Mutating a nanobody against a PID domain-containing protein

The target is a PID domain-containing protein from Digenea.

Target sequence, possibly a single domain: MKDEIIYRHSLYVGSFPVDEQDNVCRAQKVQKELESLRCFTRSKSVIVCVSISGIKICSDDLKIVYMAHALRRISYATCDAVHKQVAFLAREPSGFGNLQYCHVFVTESPCDVSSQCMSFYFLNKASSIVIHSHNS

Starting nanobody, numbered sequentially: EVQLVESGGGVVQPGGSLRLSCAASGFTGFFYFESWVRQAPGKGPEWVSSIDVDFGNIYYADSVKGRFTISRDNSKNTLYLQMNSLRPEDTALYYCARESPSADDGSSKSSQGTLVTVSS

All structures and binding effects here are computed predictions, and none has been tested experimentally.

The first variant, F55E in the nanobody's CDR2, is predicted to impair binding severely. F55 lies against target Y12, V13, G14, R42 and S43 and makes a backbone hydrogen bond to R42, whereas the glutamate version cannot be placed reliably. Despite the nearby arginine, this patch probably needs a nonpolar cover and makes a carboxylate costly to bury. F55 stays.

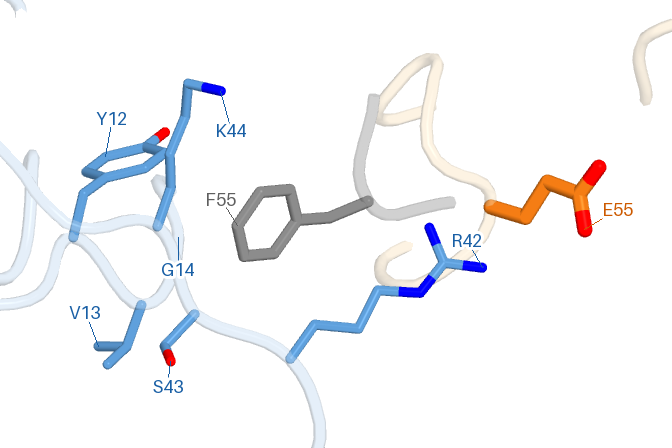
F55E overlaid on the earlier pose near target Y12, V13, R42 and S43, with the old side chain gray, the new one orange and target residues blue. Here and below, any dashes link polar atoms that lie close in one sampled model; only those that persist from model to model count as bonds in the text.

With S108R, late in CDR3, predicted affinity falls. The serine only grazes target P93 and S94, and with arginine the binding mode becomes uncertain. A long, charged side chain may be hard to fit beside this target loop, so serine is retained.

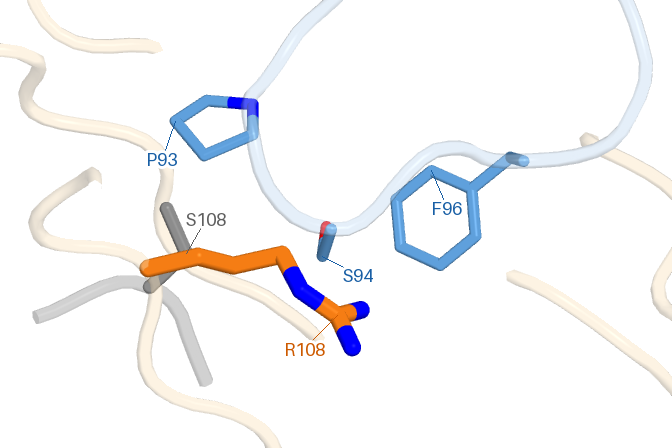
S108R beside target P93, S94 and F96.

Y59L, at the end of CDR2, has a negative predicted effect and is dropped. The tyrosine hydrogen-bonds to the backbone of target S15 and rests on F16 and P17. Leucine yields no dependable model of the complex, perhaps because its short, branched side chain cannot span that surface.

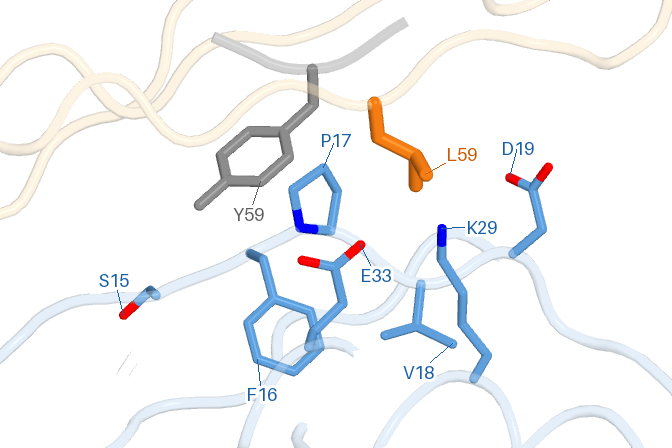
Y59L with target S15, F16, P17 and E33.

Predicted affinity rises with D52Q in CDR2. The aspartate hardly reaches target Y12 and S15, while glutamine, neutral and one carbon longer, hydrogen-bonds to Y12. That apparently outweighs losing binder S35's hydrogen bond to target Y101 and binder Y95's contact with target F96. This variant becomes the best design so far.

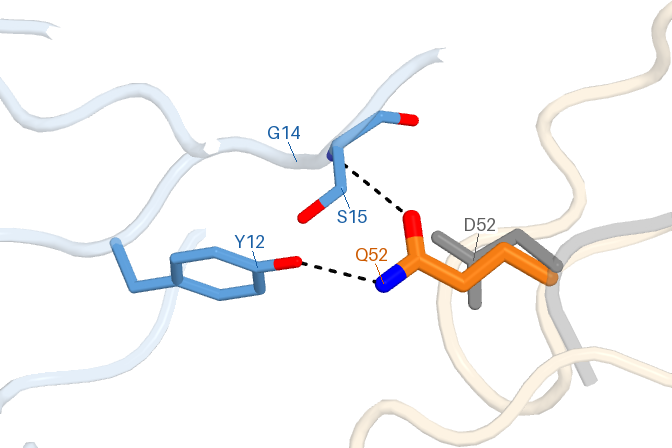
D52Q near target Y12, G14 and S15.

Adding N57R in the same loop leaves predicted affinity about level. Asparagine skims target V13, G14 and S15, whereas arginine reaches L37 on a target helix, and binder W47 picks up target D19. The new contacts bring no clear benefit, and N57 stays.

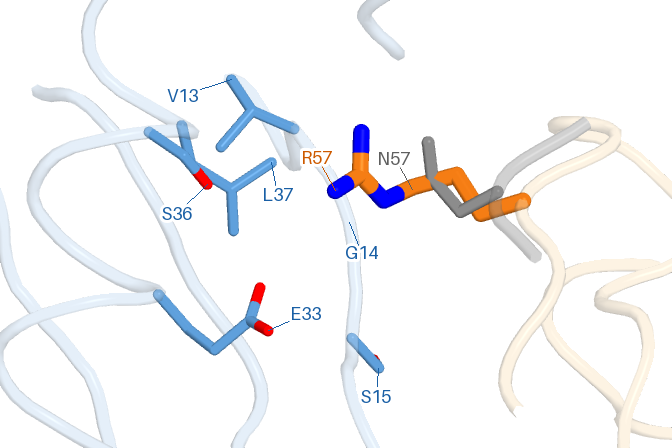
N57R among target V13, G14, S15 and L37.

F33M, in CDR1, makes little predicted difference and is not adopted here. Phenylalanine touches target S15 and Y101, and methionine keeps only Y101. Binder Y95 and S110 gain contact with target F96 and binder E99 hydrogen-bonds to target S94, but binder S50 loses its bond to target Y101. The gains and losses may cancel.

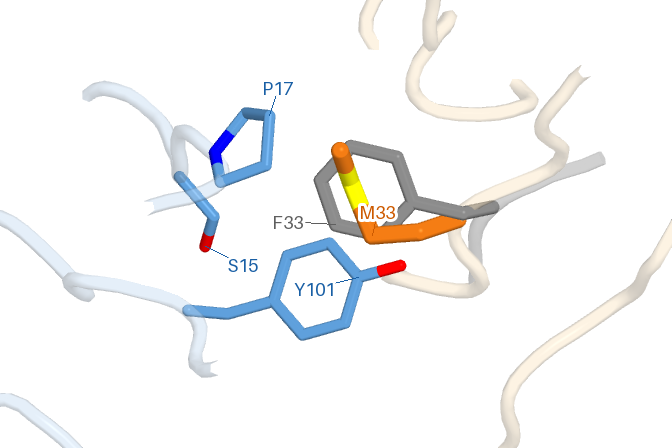
F33M next to target S15, P17 and Y101.

The predicted effect of Y59M is neutral, so tyrosine remains. Methionine gives up the hydrogen bond to the target S15 backbone, but still covers F16 and P17 and adds target Y101, while binder N57 takes over the lost bond. That compensation and a more flexible side chain could explain why methionine is tolerated where leucine is not.

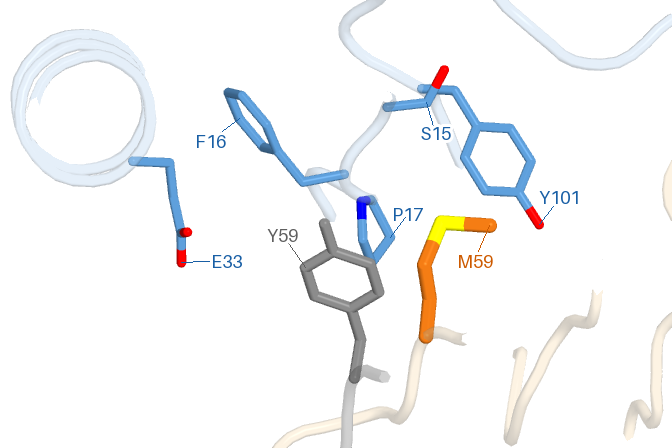
Y59M with target S15, F16, P17 and Y101.

F31W in CDR1 neither improves nor impairs predicted binding. Either ring sits against target Y12, K44, V46, Y66 and M67. W31 adds a backbone hydrogen bond with target Y66 and binder E99 meets target P93, but binder P101 leaves target M67. Phenylalanine seems to fill the site adequately and is kept.

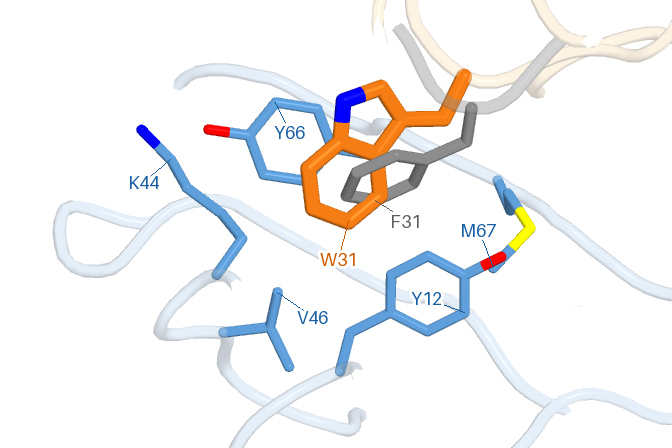
F31W against target Y12, K44, V46, Y66 and M67.

Predicted affinity holds steady with S108Q, which is not carried forward. Where serine just brushes target S94, glutamine lies along E92, P93 and S94 and hydrogen-bonds to both the backbone and side chain of S94. Such bonds may do little more than replace bonds to water. Since glutamine fits, arginine's trouble here probably comes from its charge or extra length.

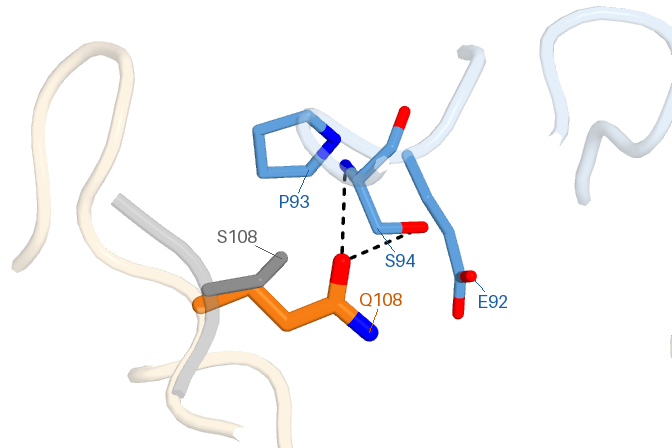
S108Q near target E92, P93 and S94, with the earlier binder overlaid on the new pose.

For S102V in CDR3, predicted binding is essentially unchanged. Both residues contact target M67, so the more hydrophobic valine finds no new partner. Binder A103 gains a backbone hydrogen bond with target A68, to no evident advantage, and S102 stays.

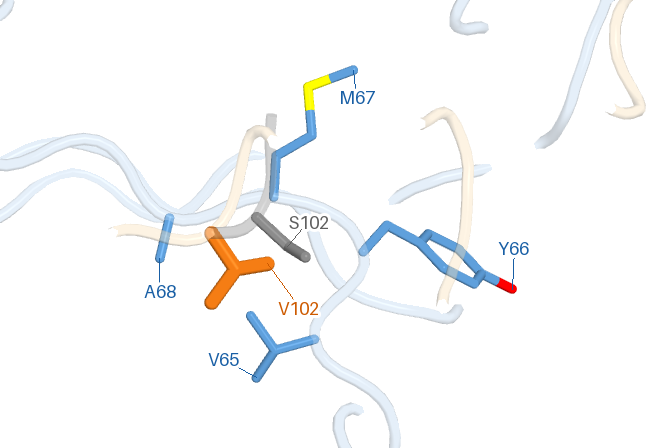
S102V alongside target V65, Y66, M67 and A68.

F55D makes predicted affinity fall sharply and is discarded. It removes the ring that covers target Y12, V13, G14, R42 and S43, and no trustworthy bound arrangement emerges. Both acidic residues behave alike here, which suggests that the patch cannot accept a carboxylate in place of nonpolar bulk.

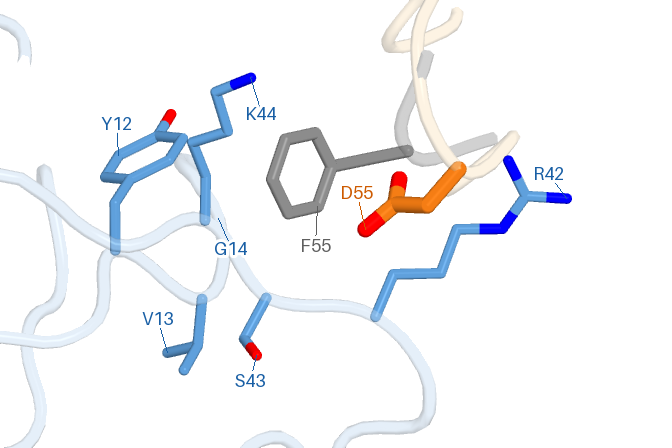
F55D overlaid on the earlier pose near target Y12, V13, R42 and S43.

G106S, in CDR3, has no appreciable predicted effect. Glycine scarcely meets target P93, and serine makes no lasting contact with the target, although binder D105 now touches P93. The position appears peripheral, and glycine is retained.

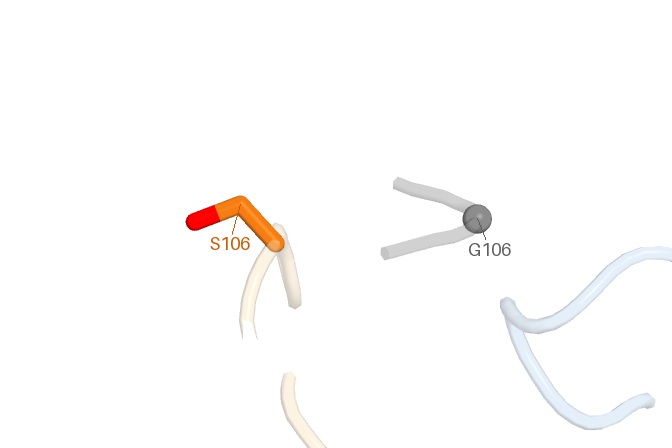
G106S with the earlier binder overlaid on the new pose and no target residue close enough to draw.

With F55M, predicted affinity stays about the same. Methionine preserves the contacts with target Y12, V13, R42 and S43, loses G14 and makes a backbone hydrogen bond to R42. Set beside the acidic variants, this suggests that a large hydrophobic side chain matters more than an aromatic ring. The best design so far still carries only D52Q.

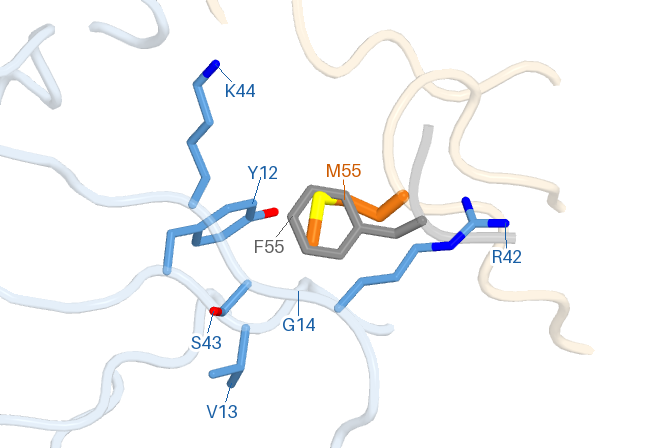
F55M against target Y12, V13, G14, R42 and S43.

The modelled interface improves greatly with P101F in CDR3. Proline contacts only target M67, while phenylalanine also reaches target H69, E92, Y101 and H103, and its backbone hydrogen-bonds with that of target A68. The ring probably fills a partly aromatic hollow that proline leaves open, and removing proline's constraint may help the loop pair with the target strand. Although binder S50 loses its bond to target Y101, D52Q+P101F becomes the best design so far.

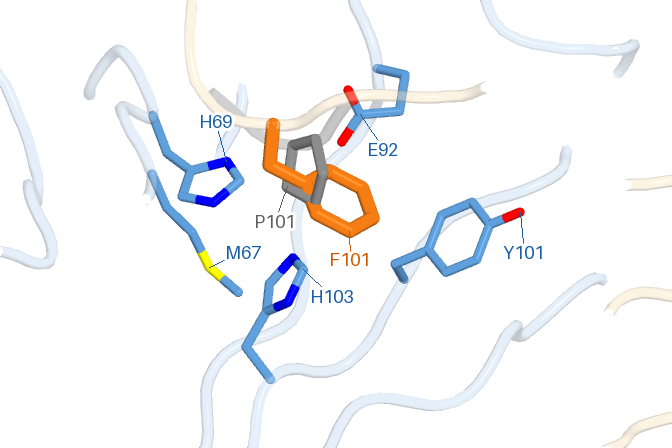
P101F among target M67, H69, E92, Y101 and H103.

Next door, S102D leaves predicted affinity where it is. Serine and aspartate both make only glancing contact with target V65, Y66, M67 and A68, so the charge can presumably stay in water. Serine is kept.

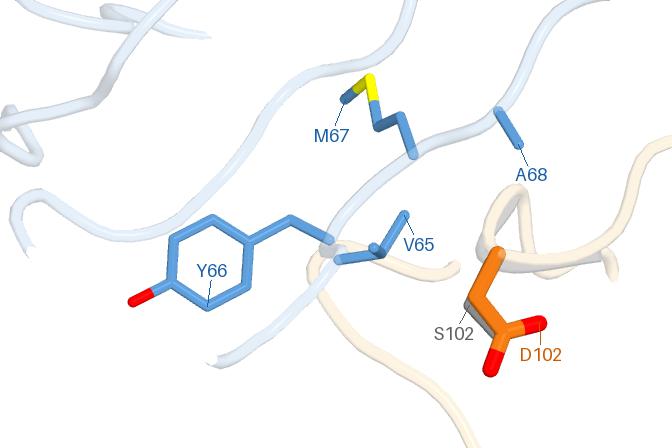
S102D alongside target V65, Y66, M67 and A68.

When F33M is made on D52Q+P101F, predicted affinity increases. Methionine now retains both of phenylalanine's partners, target S15 and Y101, while binder F55 loses touch with target G14. These contacts do not explain the gain. Binder residues 33 and 101 both lean on target Y101, so a flexible methionine may suit the site better once F101 is present. The mutation joins the best design so far.

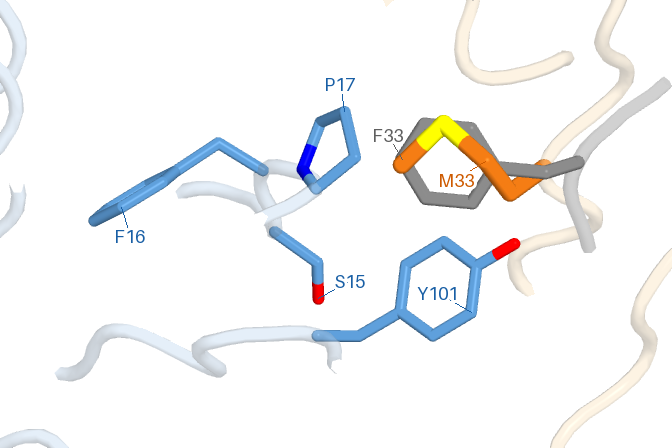
F33M next to target S15, F16, P17 and Y101.

The modelled interface deteriorates with N57V, and asparagine stays. N57 lightly touches target V13, G14, S15 and L37, while valine holds no persistent contact. Such faint contacts say little about the cause. As arginine is tolerated, valine's nonpolar character or its branching near the backbone may suit this part of CDR2 poorly.

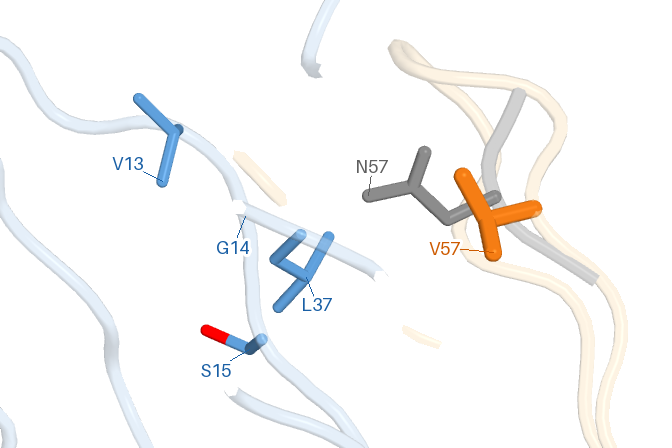
N57V near target V13, G14, S15 and L37.

The best design overall is F33M+D52Q+P101F, which has a confidently modelled interface and is predicted to bind far better than the starting nanobody.

Its sequence is: EVQLVESGGGVVQPGGSLRLSCAASGFTGFFYMESWVRQAPGKGPEWVSSIQVDFGNIYYADSVKGRFTISRDNSKNTLYLQMNSLRPEDTALYYCARESFSADDGSSKSSQGTLVTVSS

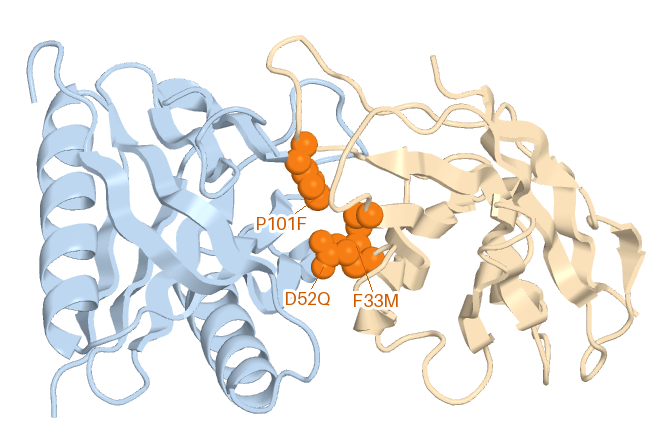
The whole final complex, with the target pale blue, the binder pale orange and the side chains of F33M+D52Q+P101F as orange spheres.

For this target, the predictions favor large nonpolar side chains at the main contact points. Binder position 101 benefits most, from an aromatic ring against target M67, Y101 and H103, accompanied by backbone pairing with A68. Position 55 needs a hydrophobic residue, phenylalanine or methionine, over target Y12, V13, R42 and S43. Position 31 accepts phenylalanine or tryptophan against target Y66 and M67, position 59 takes tyrosine or methionine over target F16 and P17, and position 33 prefers methionine once F101 is in place. Among polar contacts, glutamine is favored over aspartate at 52, and in the final model it hydrogen-bonds to target Y12 and the S15 backbone. Binder F30 on target Y66, W47 on target P17 and L99, and V37 and Y95 on target F96 extend the nonpolar surface, though no variant tests them.

The predictions argue against acidic residues at binder position 55, leucine at 59, valine at 57 and arginine at 108. They show no gain from the other mutations tried at 102, 106 and 108, even where these add hydrogen bonds.